Tuning a nanobody against an insect Mcm7 protein

The target, from DNA replication licensing factor Mcm7-like isoform X1 of Neoptera: MSKASLATSQPTVRGQTVFDRIFNTIQQFAGTNKVVKLAEVREQCASKGFGPDLIEECIESYEELNVWQVNQARTTLTFV

The starting binder, a 112-residue nanobody: EVQLVESGGGLVQAGGSLRLSCVASGIITDDNNMAWYRQPPGNERDWVATIHRDFIAYADSVKGRFTVSRDNAKNTLYLQMNSLEPEDTATYYCWDRKNGIWGQGTLVTVSS

The site includes the target's helical residues Phe23, Asn24, Gln27 and Tyr62, its loop residues Gly31, Thr32, Asn66 and Val67, and its C-terminal Phe79 and Val80. The nanobody meets it with both CDR loops and framework. Numbering runs sequentially along each chain and follows no antibody scheme. All structures and binding outcomes here are computed predictions, with no laboratory measurement behind them. Each variant is compared with the parent sequence, meaning the best design so far.

Q: In CDR2, His52 hydrogen bonds to the target's Asn66 backbone and rests against Val67, while Ala57 touches target Phe23. What does His52Asn+Ala57Pro do?

A: It is predicted to impair binding severely, leaving no reliable pose. Proline may distort the CDR2 backbone, but the two mutations cannot be judged separately.

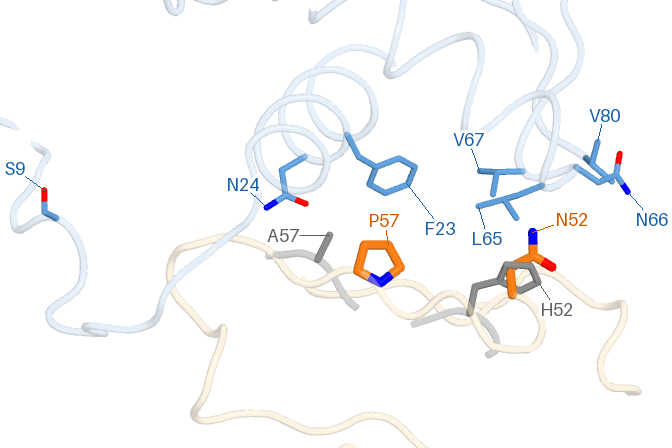
His52Asn+Ala57Pro near target Phe23, Asn66 and Val67, with old side chains in gray, new ones in orange and target residues in blue. Dashes in these pictures mark polar contacts in a single prediction; only those that persist from model to model count as bonds in the text.

Q: Thr50 in CDR2 only grazes target Gln27. How does Thr50Ile fare?

A: Predicted affinity is essentially unchanged, and the mutation is not kept. Ile50 lies against target Phe23 and Gln27, and new hydrogen bonds reach target Asn24 and Gln28. Binder Trp47 loses its contact with Phe23, however, so gains and losses may cancel.

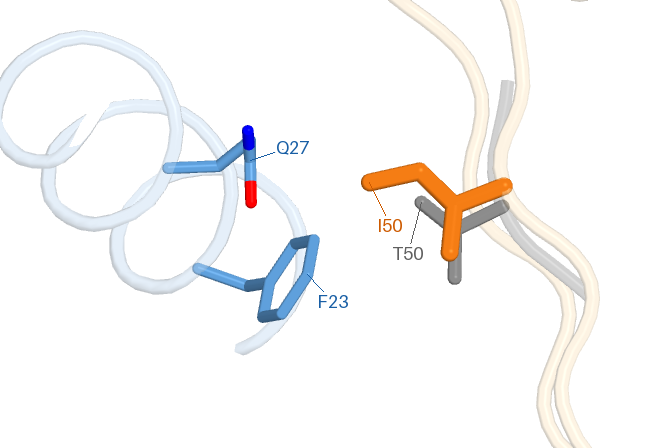
Thr50Ile beside target Phe23 and Gln27.

Q: Phe55 in CDR2 sits among target Phe23, Tyr62 and Val67. What happens with Phe55Tyr?

A: Predicted affinity is far lower, and the binder cannot be placed with confidence. Tyrosine adds only a hydroxyl, which suggests that this hydrophobic patch has no room or no hydrogen bond partner for it.

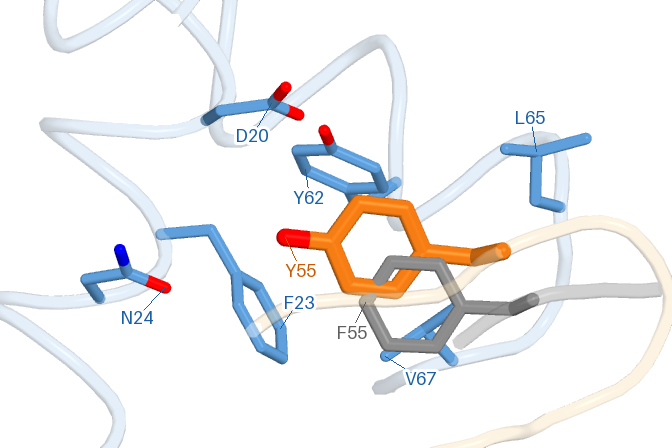
Phe55Tyr among target Phe23, Tyr62 and Val67.

Q: Binder His52 contacts target Asn66 and Val67, and Arg97 in CDR3 leans on target Phe79 and Val80. What about His52Gln+Arg97Leu?

A: This variant is predicted to improve binding and becomes the parent sequence. Gln52 hydrogen bonds to the target's Val80 backbone, and Leu97 nestles against target Lys34 and Phe79. Leucine plausibly suits the aromatic ring and avoids a positive charge next to the lysine, though either mutation could be responsible.

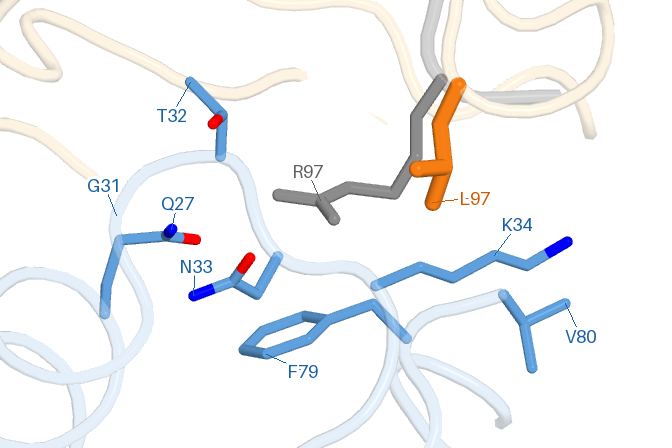
Arg97Leu beside target Lys34, Phe79 and Val80.

Q: Binder Phe55 still touches target Phe23, Tyr62 and Val67, and the backbone of Tyr58 in CDR2 hydrogen bonds to target Asn24. What follows from Phe55Trp+Tyr58Arg?

A: Predicted affinity drops sharply, with no dependable pose. Tryptophan may be too bulky here, although the arginine could also be at fault.

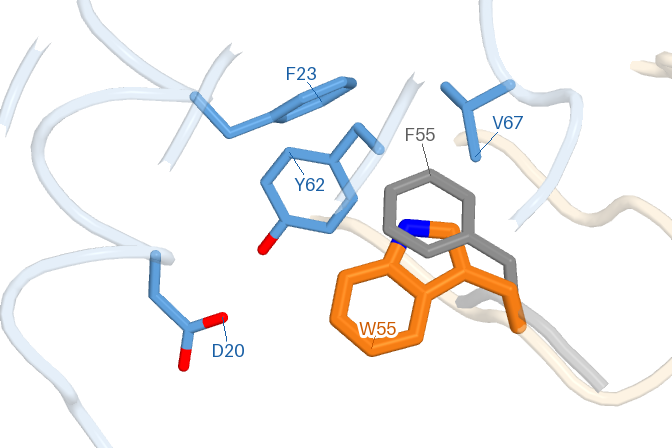
Phe55Trp overlaid on the parent's pose, near target Phe23, Tyr62 and Val67.

Q: Asn33 in CDR1, initially hydrogen bonded to the target's Val80 backbone, now just brushes that residue. Binder Phe55 occupies the hydrophobic patch. How does Asn33Gly+Phe55Leu do?

A: The pair is predicted to impair binding greatly, and no convincing complex forms. Glycine might loosen CDR1, or leucine might cover too little of the patch in this parent sequence.

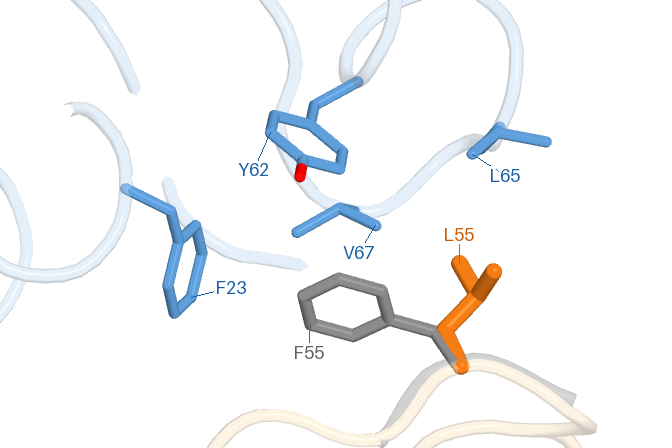
Phe55Leu overlaid on the parent's pose, with target Phe23, Tyr62, Leu65 and Val67.

Q: Binder Asn33 lightly contacts target Val80, and binder Leu97 meets target Lys34 and Phe79. What is the effect of Asn33Leu+Leu97Arg?

A: Predicted affinity is much lower, and the pose is uncertain. Restoring arginine near Lys34 may cost something, but the starting design docks with Arg97, so that charge alone is an incomplete explanation.

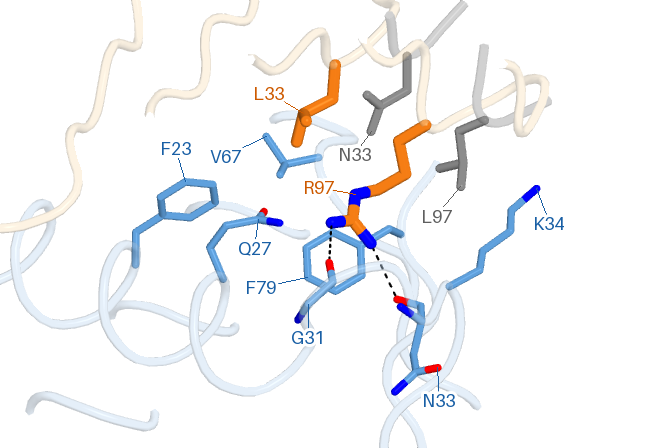
Asn33Leu+Leu97Arg with target Lys34, Val67 and Phe79.

Q: Phe55Ser puts a small polar side chain where the binder's ring meets target Phe23, Tyr62 and Val67. What results?

A: It is predicted to impair binding heavily, with no trustworthy pose. Serine probably leaves the patch without the nonpolar cover this parent sequence relies on.

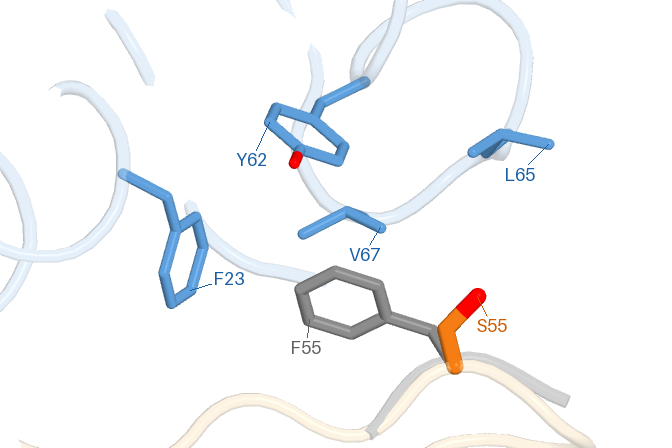
Phe55Ser overlaid on the parent's pose, facing target Phe23, Tyr62 and Val67.

Q: Binder Ala57 touches target Phe23, while binder Leu97 lies on target Lys34 and Phe79. How does Ala57Thr+Leu97Ile compare?

A: Its predicted affinity is far lower, and no clear pose emerges. Both new side chains branch close to the backbone and may fit awkwardly, but there are no contacts to confirm this.

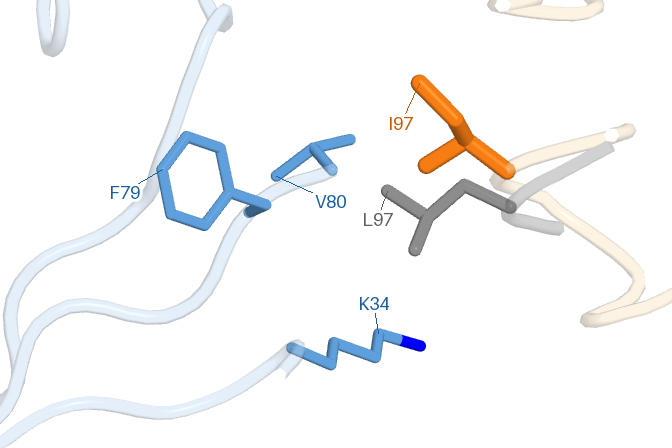
Leu97Ile overlaid on the parent's pose, by target Lys34, Phe79 and Val80.

Q: Binder Gln52 hydrogen bonds to the target's Val80 backbone, and the binder's Tyr58 backbone to target Asn24. What does Gln52Tyr+Tyr58Lys do?

A: It is predicted to impair binding. Tyr52 hydrogen bonds to target Asn66 and presses against it and Val67, Lys58 keeps the backbone bond, and binder Asn33 settles against Val80. Losing the bond to Val80, or the ring at position 58, may outweigh the new contacts.

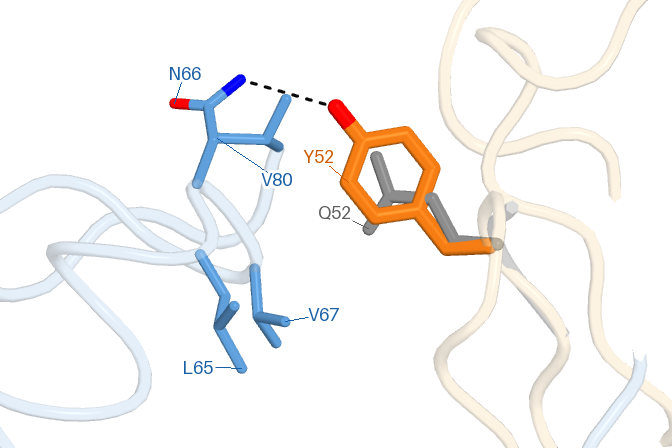
Gln52Tyr near target Asn66, Val67 and Val80, with the parent overlaid on the variant's pose.

Q: Binder Phe55 covers the patch around target Phe23, and binder Leu97 contacts target Lys34 and Phe79. What comes of Phe55Leu+Leu97Gln?

A: Predicted affinity falls steeply, without a reliable pose. Shrinking one hydrophobic side chain and making another polar may weaken two parts of the interface at once.

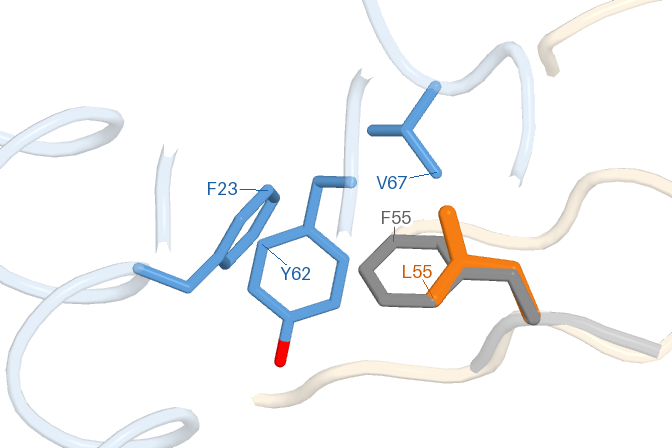
Phe55Leu overlaid on the parent's pose, beside target Phe23, Tyr62 and Val67.

Q: With binder Asn33 skimming target Val80 and binder Phe55 on its usual patch, what does Asn33Trp+Phe55Ile bring?

A: Much lower predicted affinity, and an unresolved pose. Crowding at position 33 and loss of the ring at 55 are both possible causes.

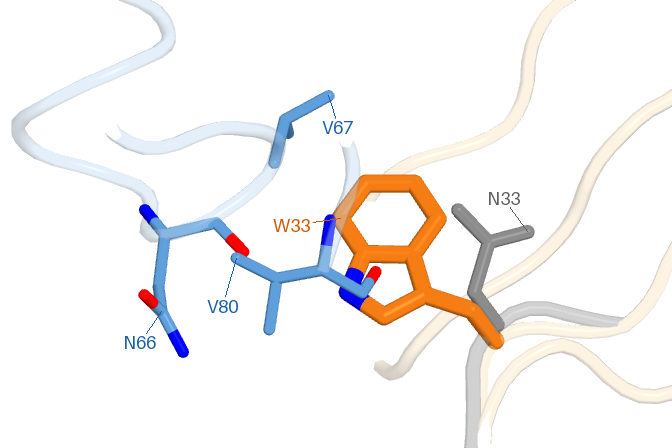
Asn33Trp overlaid on the parent's pose, near target Asn66, Val67 and Val80.

Q: Ala59 in CDR2 makes only glancing contact with target Asn24 and Gln28. How does Ala59Leu fare?

A: This mutation alone is predicted to impair binding severely, leaving no credible pose. There is probably little room for a larger, greasy side chain against this polar stretch of helix.

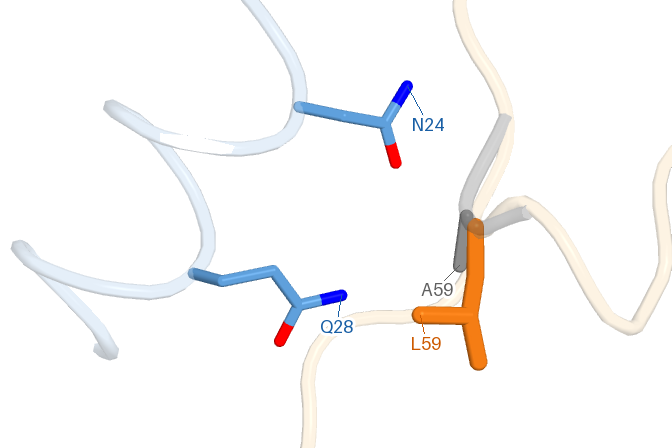
Ala59Leu overlaid on the parent's pose, next to target Asn24 and Gln28.

Q: Phe55Ser+Ala59Leu replaces both the binder's ring on the hydrophobic patch and its alanine near target Asn24 and Gln28. What do they do together?

A: Predicted affinity is again far lower, with no settled pose. Each mutation is harmful alone, and neither rescues the other.

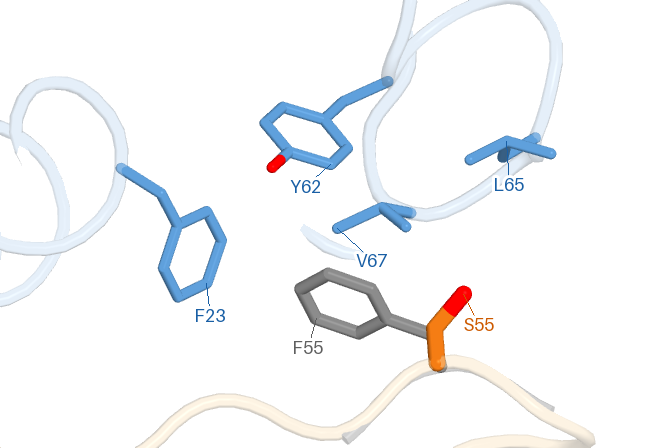
Phe55Ser overlaid on the parent's pose, with target Phe23, Tyr62, Leu65 and Val67.

Q: Binder Ala57 offers a methyl group to target Phe23. What happens with Ala57Trp?

A: Predicted affinity is higher, and this becomes the parent sequence. Trp57 spreads across target Asp20, Phe23, Tyr62 and Val67 and hydrogen bonds to Tyr62. Its indole likely suits the patch by combining a broad nonpolar face with a hydrogen bond donor. Binder Phe55 gives up Phe23 and Tyr62 and now lies against target Leu65 and Val67. Binder Trp47 trades target Phe23 for Gln28, and binder Thr50 gains a hydrogen bond to target Gln27.

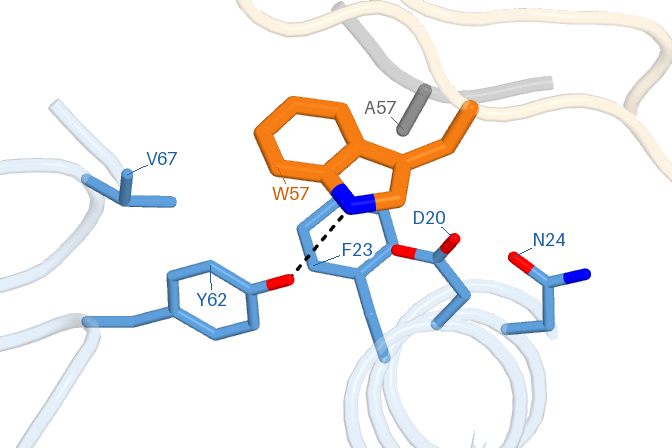
Ala57Trp among target Asp20, Phe23, Tyr62 and Val67.

Q: Binder Phe55 now rests on target Leu65 and Val67, and binder Ala59 grazes target Asn24 and Gln28. What does Phe55Leu+Ala59Gly do?

A: It is predicted to improve binding and is kept. Leu55 only brushes Leu65 and Val67, and Gly59 just reaches Asn24. Binder Trp47 regains target Phe23, while binder Thr50 loses its bond to target Gln27. These contacts do not clearly explain the gain. Trp57 may have made the ring at 55 dispensable, and glycine may ease the approach to the helix, but neither mutation is tested alone.

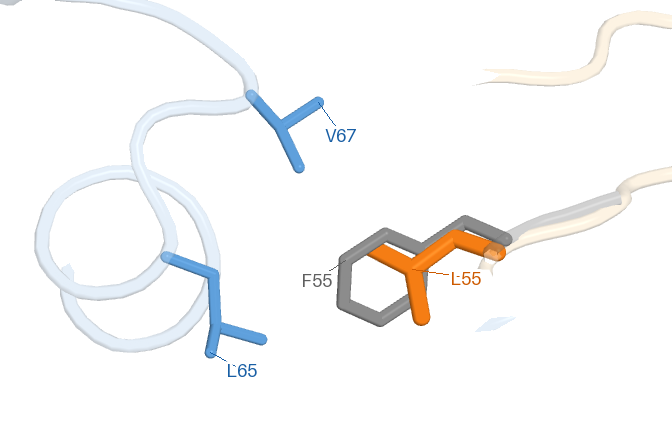
Phe55Leu beside target Leu65 and Val67.

That variant is the best overall, with far higher predicted affinity than the start. It carries His52Gln+Phe55Leu+Ala57Trp+Ala59Gly+Arg97Leu: EVQLVESGGGLVQAGGSLRLSCVASGIITDDNNMAWYRQPPGNERDWVATIQRDLIWYGDSVKGRFTVSRDNAKNTLYLQMNSLEPEDTATYYCWDLKNGIWGQGTLVTVSS

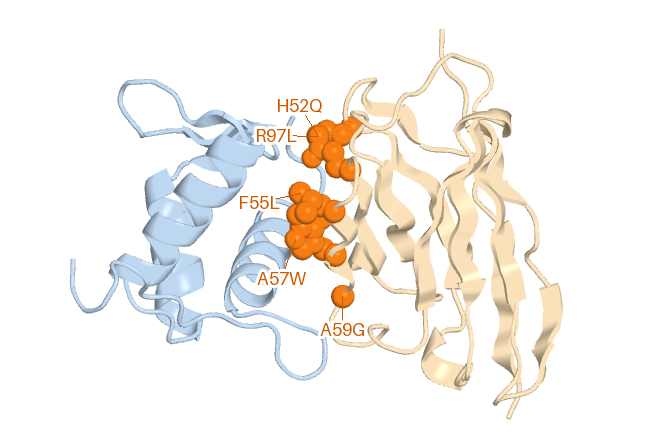
The final complex, with the target in pale blue, the binder in pale orange and side chains that differ from the start as orange spheres.

The predictions favor a binder that covers the target's Phe23, Tyr62 and Val67 with an aromatic side chain. Binder Phe55 does this at first, and Trp57, the only gain traced to a single mutation, takes over. They also favor Gln52 and Leu97 as a pair, one a polar partner for the target's Val80 backbone and the other a nonpolar contact for its Lys34, Phe79 and Val80.

Unchanged binder residues carry the rest of the modelled interface. Trp47 lies along the helix bearing target Phe23, while Tyr37, Trp95 and Trp102 gather around target Thr32. Hydrogen bonds run from binder Tyr37 to target Gln27 and Gly31, from Arg53 to the target's Leu65 and Asn66 backbone, from the Tyr58 backbone to target Asn24, and from Lys63 to the target's Gly15 backbone.

The predictions favor keeping binder position 59 small, and avoiding tyrosine or serine at 55 while that residue covers the patch. Every variant that replaces binder Asn33 or Leu97, or puts proline or threonine at 57, also fares badly, though always alongside a second mutation. Such cautions may depend on context, since Leu55 appears in two poor variants with Ala57 and in the best design with Trp57 and Gly59.